Interviewer: Which surface of the target does this nanobody cover?

Designer: A mostly helical patch of a lipoprotein, plus an adjoining loop. All structures and shifts in binding here are computed, not measured.

Interviewer: The target sequence is: MPMRSLIVACLALSATGCNSWSLNSDLNGAYRAYDKGDCAQVMLDLSRAERRIRARPYLQPEISLLRGQCLERQSLFVDAAQTYHFIIARYPTSEYAYRAKARLETLRQLGRLSETPASASAVPTRL

The starting nanobody is: EVQLVESGGGLVRAGGSLRLSCAASLRSSTLRIISMGWFRQDPGKEREFVAAIAASDDETSYPDSVKGRFTISKDNARNAVYLQMNNLKPEDTAVYYCAVIVRDIRPGRIYLYWGQGTQVTVSS

Predicted structure:
């Protein structure tokens, strides 16, 4: 296996693929930790993923959704809801915003979030 | 556990209309539909939200790019969702995907399912 061929393959991938492969590895690690119920490890893996995407914010909504799901497992429902609202406000056309809306609605239907008093005046959802 | 069948795509001239349909088949009695919707995708890009309708209160949602031109509706008896697309523009050309979010009440988990997609092409 020639040394030159390995270097060329790595250089071609490092323009796009090697960095993306390492980011996918961190995200896959977070999903594996989540499946095991280890939200401390999820948060560590997501922090690494966030540092890798600072110039490419299109991955932020996926990271934030998984963070919110861990906050739900920790019964930090207000913090989870704030995370979901961030996704919806900043990334409204993302599938992760669509999923975040569903998680918020489920939390409300299960009585894990209070209705806000803002609906007492101008908000039509109380009409 | 959920199968989605889309139909109604095709080629249409700018200014024209199309109606997309999607039917969900739920394979488990513990599944409840929370929302149905539509996304669209250009090659090499992420899917973008187009429309959604909530199962519980018929609340609809649209991005600014389609508001006033697209209307989502549903038929709860058939687990179906429809997208009426009026005043179509060339930038509406994409593969349109049906989406459904279900809750499985037995484990309490939420799942997102996608259809296979239907091509919409708007010619000038």
């Amino acid at each position: 296996m020639p040394m030159r061929s390995l270097i060329v393959a790595c250089l071609a991938l490092s323009a796009t693929g090697c960095n993306s492969w390492s980011l996918n590895s961190d995200l896959n690690g977070a999903y594996r930790a989540y499946d095991k119920g280890d939200c401390a490890q999820v948060m560590l893996d997501l922090s690494r993923a966030e540092r890798r995407i600072r110039a490419r914010p299109y991955l932020q909504p996926e990271i934030s959704l998984l963070r919110g799901q861990c906050l739900e497992r920790q019964s930090l429902f207000v913090d989870a809801a704030q995370t979901y609202h961030f996704i919806i406000a900043r990334y409204p056309t993302s599938e992760y915003a669509y999923r975040a809306k569903a998680r918020l609605e489920t939390l409300r239907q299960l009585g894990r979030l209070s209705e806000t008093p803002a609906s007492a005046s101008a908000v039509p959802t109380r009409l | 556990e959920v199968q989605l069948v889309e139909s109604g795509g095709g080629l249409v001239r700018a200014g024209g209309s199309l109606r997309l349909s999607c039917a969900a088949s739920l394979r488990s009695s513990t599944l409840r539909i929370i929302s149905m919707g539509w996304f669209r995708q250009d090659p090499g890009k992420e899917r973008e939200f187009v429309a959604a309708i909530a199962a519980s209160d018929d609340e609809t949602s649209y991005p600014d790019s389609v508001k006033g031109r697209f209307t989502i509706s549903k038929d709860n008896a058939r687990n179906a969702v429809y997208l009426q697309m009026n005043n179509l523009k060339p930038e509406d050309t994409a593969v349109y995907y049906c989406a459904v979010i279900v809750r499985d009440i037995r484990p309490g988990r939420i799942y997102l399912y996608w259809g296979q997609g239907t091509q919409v092409t708007v010619s000038s």

Numbering runs sequentially along each chain, following no antibody scheme. What touches what?

Designer: The binder's Ser35, Phe39, Ala52, Ile101 and Leu112 meet target Tyr98, and its Ile110 lies against target Arg103 and Thr106. This is our initial template, meaning the best design so far, from which each mutant is made.

Interviewer: What happens with serine 35 to arginine and isoleucine 110 to valine?

Designer: The modelled interaction gets much weaker, with no reliable pose. In CDR1, Ser35 hydrogen-bonds to target Tyr98, where arginine may be too long. In CDR3, valine may fall short of target Arg103 and Thr106.

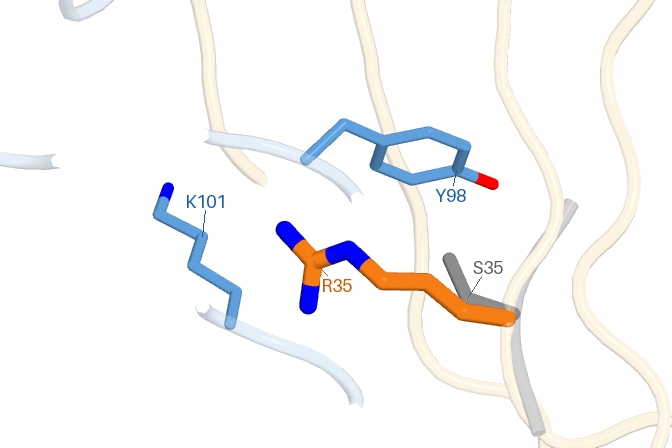
Serine 35 to arginine, with the old side chain gray, the new orange, and target Tyr98 and Lys101 blue. The close-ups each come from a single predicted structure, whose polar contacts are dashed; the text goes by what most predictions agree on, which may be fewer bonds.

Interviewer: And serine 35 to isoleucine?

Designer: That strengthens the modelled interaction and becomes the template. Ile35 trades serine's hydrogen bonds for packing against target Tyr98 and Lys101, suggesting this spot suits a hydrophobic side chain. Nearby, binder Gly37 gains a backbone hydrogen bond to Tyr98, and binder Ile34 now meets target Ala102 and Glu105.

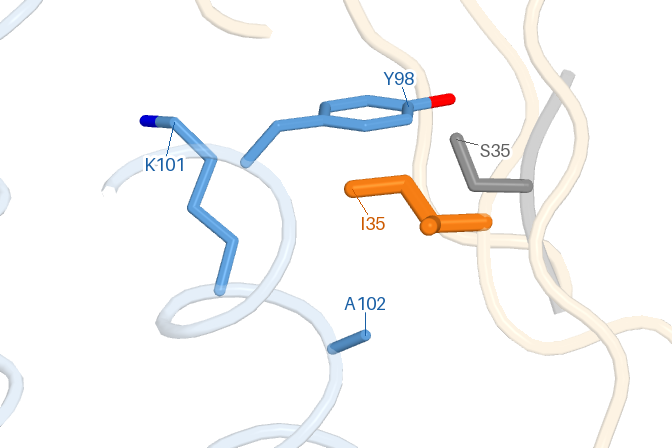
Serine 35 to isoleucine, beside target Tyr98, Lys101 and Ala102.

Interviewer: How about glycine 37 to leucine with valine 100 to serine?

Designer: Predicted binding is far weaker, and the binder has no dependable placement. A side chain at 37 may disrupt the backbone bond to target Tyr98. Binder Val100 only grazes that residue, though serine could unsettle the fold.

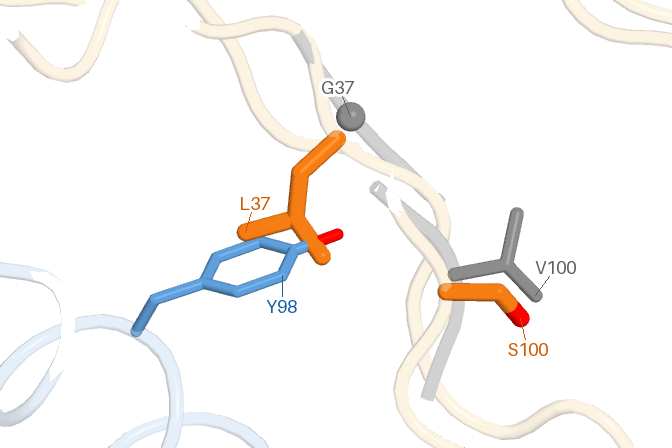
Glycine 37 to leucine and valine 100 to serine, near target Tyr98.

Interviewer: Glycine 37 to tyrosine, with alanine 99 to isoleucine?

Designer: Again the modelled interaction weakens sharply, leaving no trustworthy pose. Both small residues make backbone hydrogen bonds to target Tyr98, so larger ones plausibly take the space its ring needs.

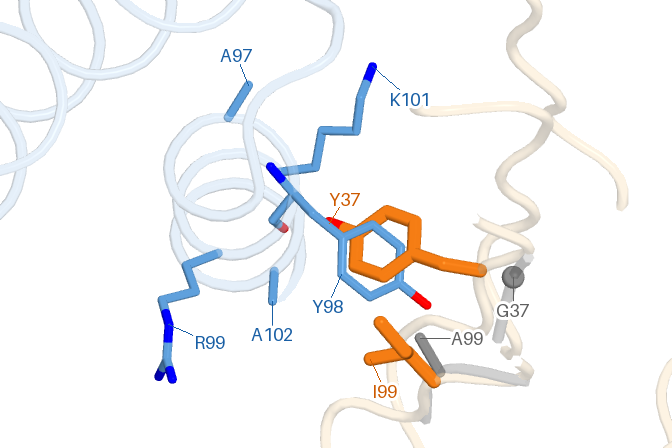
Glycine 37 to tyrosine and alanine 99 to isoleucine, around target Tyr98 and its neighbours.

Interviewer: What does isoleucine 35 to asparagine do?

Designer: It makes the modelled interaction much weaker, with no clear docking. Asparagine is similar in size but polar, so it probably cannot replace isoleucine's packing against target Tyr98 and Lys101.

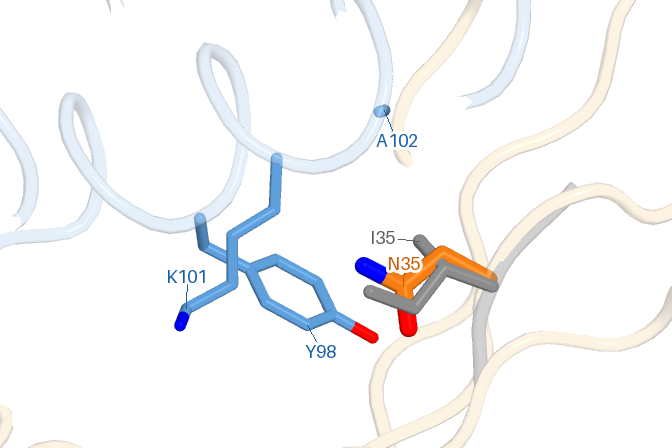
Isoleucine 35 to asparagine, beside target Tyr98, Lys101 and Ala102.

Interviewer: Isoleucine 35 to tryptophan, plus isoleucine 110 to tyrosine?

Designer: This mutant's predicted interaction is far weaker, and its placement uncertain. The template's Ile35 rests on target Tyr98 and Lys101, and its Ile110 on target Arg103. Either new ring might be too bulky.

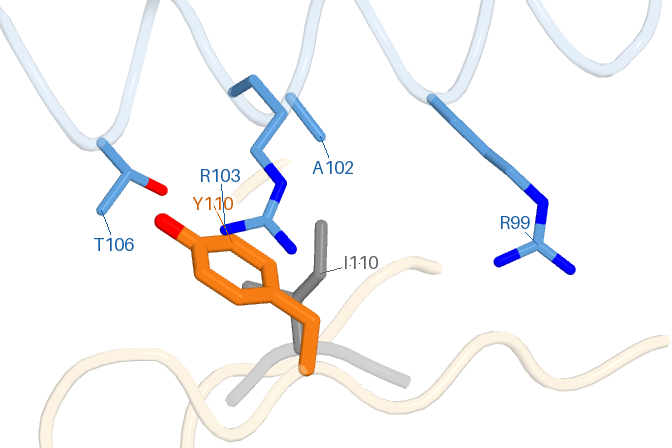
Isoleucine 110 to tyrosine, near target Arg103 and Thr106.

Interviewer: What about methionine 36 to phenylalanine and alanine 99 to isoleucine?

Designer: Modelled binding drops steeply, and no convincing pose emerges. Binder Met36 hardly reaches target Tyr98, while binder Ala99 sits against it. Crowding at 99 would fit both mutants carrying that isoleucine, but neither isolates it.

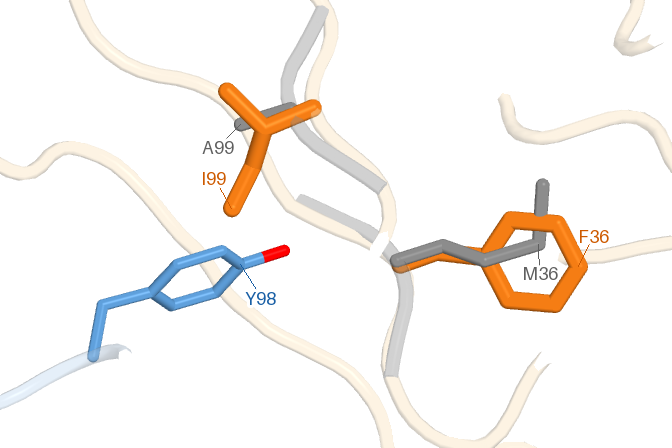
Alanine 99 to isoleucine and methionine 36 to phenylalanine, with target Tyr98.

Interviewer: Serine 56 to glycine, with leucine 112 to phenylalanine?

Designer: The computed interaction gets much weaker, and the pose is unresolved. Glycine removes a CDR2 hydroxyl where serine hydrogen-bonds to target Glu105 and Gln109. Phenylalanine may also fit poorly where leucine nestles against target Glu95, Tyr98 and Arg99.

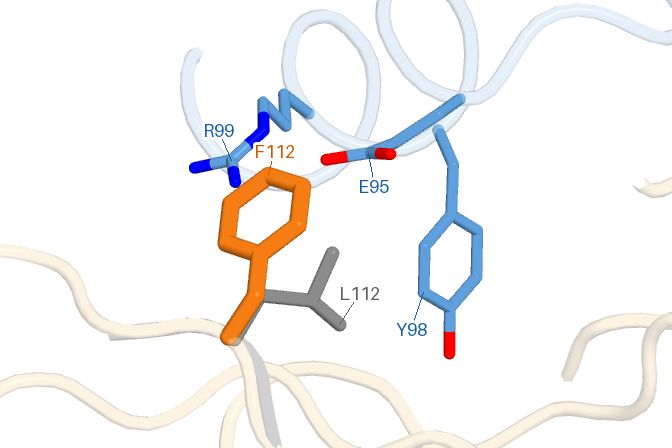
Leucine 112 to phenylalanine, beside target Glu95, Tyr98 and Arg99.

Interviewer: And alanine 52 to tryptophan with isoleucine 101 to tyrosine?

Designer: A far weaker modelled interaction follows, without a reliable pose. Both original residues touch target Tyr98, and binder Ile101 also meets target Arg99 and Ala102. Large aromatics may overfill this space.

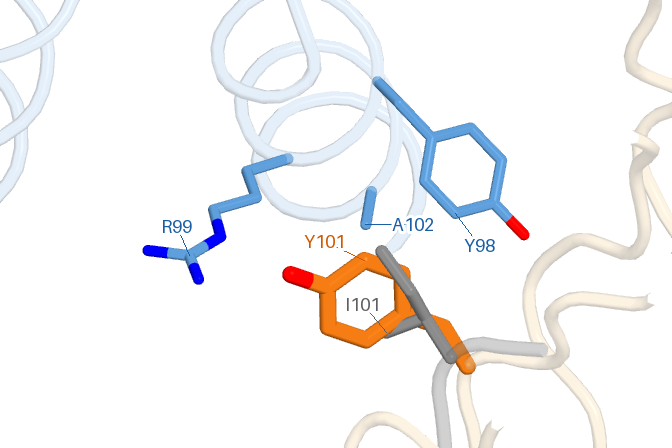
Isoleucine 101 to tyrosine, with target Tyr98, Arg99 and Ala102.

Interviewer: Methionine 36 to leucine and isoleucine 101 to leucine?

Designer: These also weaken predicted binding greatly, and the new contacts are uncertain. Isoleucine's branching may matter against target Tyr98, Arg99 and Ala102, or Met36 may support the binder's core. The old contacts don't explain so large a loss.

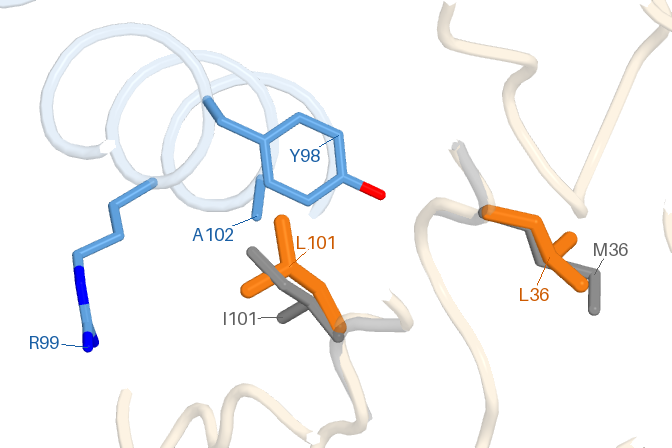
Isoleucine 101 to leucine and methionine 36 to leucine, near target Tyr98, Arg99 and Ala102.

Interviewer: What comes of isoleucine 35 to phenylalanine with arginine 103 to tyrosine?

Designer: The modelled interaction gets stronger, and both changes enter the template. Phe35 keeps target Tyr98 and Lys101 and adds Ala102, perhaps because a flat ring covers more helix. Binder Tyr103 touches target Thr106, as the arginine does, and neither change can take sole credit. Elsewhere, binder Ser56 loses its bond to target Gln109, and binder Arg109 comes near target Arg73, another positive charge.

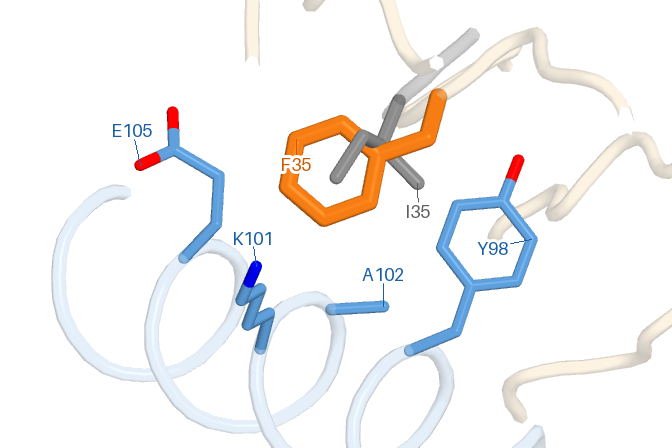
Isoleucine 35 to phenylalanine, beside target Tyr98, Lys101, Ala102 and Glu105.

Interviewer: Isoleucine 110 to histidine, with leucine 112 to tyrosine?

Designer: Predicted binding becomes much weaker. His110 hydrogen-bonds to target Arg103 and Thr106, though it loses target Ala102. Tyr112 keeps target Arg99 but gives up leucine's contact with Tyr98. The lost packing may outweigh the new bonds.

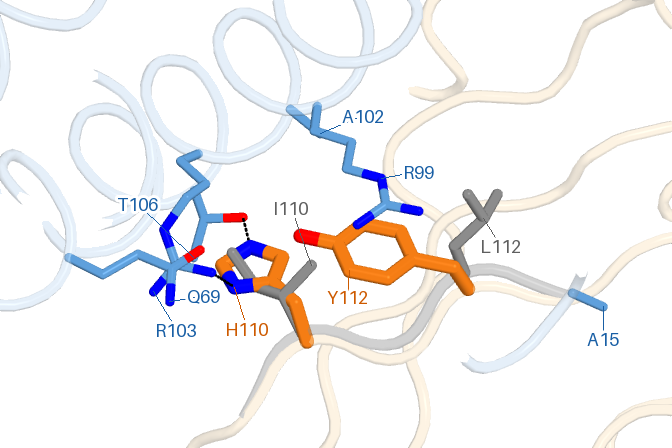
Isoleucine 110 to histidine and leucine 112 to tyrosine, near target Arg99, Arg103 and Thr106.

Interviewer: How about alanine 99 to arginine and tyrosine 103 to leucine?

Designer: They leave the modelled interaction far weaker, with no settled pose. A long, charged arginine probably cannot fit where alanine meets target Tyr98, and leucine may lose tyrosine's contact with target Thr106.

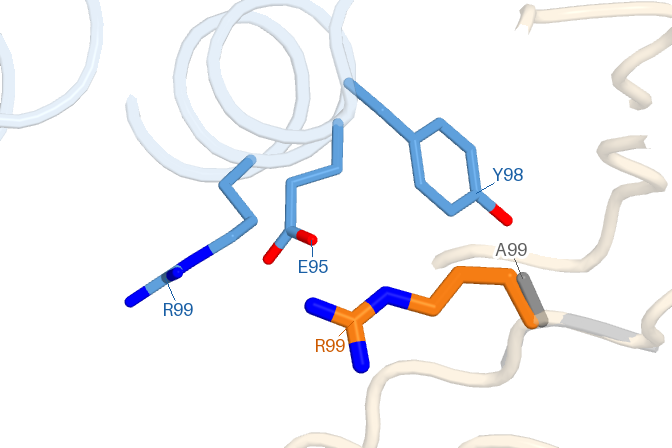
Alanine 99 to arginine, with target Glu95, Tyr98 and Arg99.

Interviewer: Arginine 109 to glutamate, with isoleucine 110 to histidine?

Designer: Here the modelled interaction strengthens, giving a new template. Glu109 replaces a likely repulsion from target Arg73 with salt bridges to target Arg73 and Arg103, plus a hydrogen bond to target Tyr34. His110 preserves isoleucine's packing against target Ala102, Arg103 and Thr106 and hydrogen-bonds to Thr106. Histidine is thus tolerated here, which casts suspicion on Tyr112 in the earlier pairing.

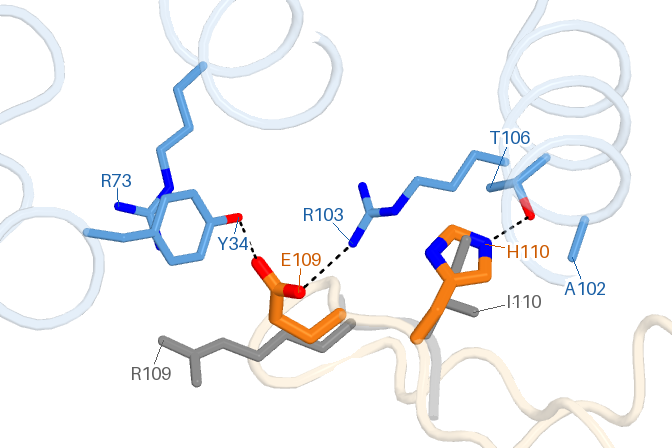
Isoleucine 110 to histidine and arginine 109 to glutamate, near target Tyr34, Arg73, Arg103 and Thr106.

Interviewer: And alanine 54 to serine with serine 56 to arginine?

Designer: Predicted binding is essentially unchanged, so the template stays. Neither residue at 54 touches the target consistently. Arg56 swaps a hydrogen bond to target Glu105 for packing against target Gln109, near the target's positive Arg108. These effects may cancel.

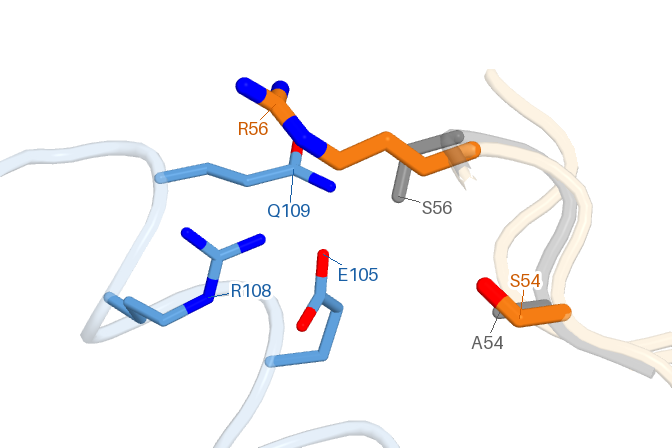
Serine 56 to arginine and alanine 54 to serine, with target Glu105, Arg108 and Gln109.

Interviewer: Which design is best overall?

Designer: The one carrying Phe35, Tyr103, Glu109 and His110. Its modelled interaction is far stronger than the starting design's, with moderate confidence in the interface.

Its sequence is: EVQLVESGGGLVRAGGSLRLSCAASLRSSTLRIIFMGWFRQDPGKEREFVAAIAASDDETSYPDSVKGRFTISKDNARNAVYLQMNNLKPEDTAVYYCAVIVYDIRPGEHYLYWGQGTQVTVSS

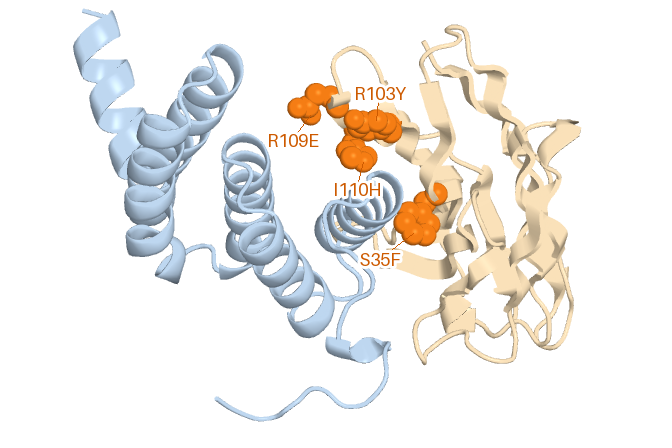
The final complex, with the target pale blue, the binder pale orange and changed side chains as orange spheres.

Interviewer: So what does this target want from a binder?

Designer: The predictions favor a snug pocket around target Tyr98: small binder residues at 37, 52 and 99, hydrophobic isoleucine or phenylalanine at 35, and Phe39, Ile101 and Leu112 alongside. In the framework, Phe49 pairs backbones with target Thr93, and Trp114 meets target Glu95. They also favor an acidic binder residue at 109 facing the target's arginines, with His110 and Tyr103 covering target Thr106.

They disfavor asparagine at binder position 35 and, judging only from paired changes, arginine or tryptophan there and extra bulk at 37, 52, 99, 101 or 112.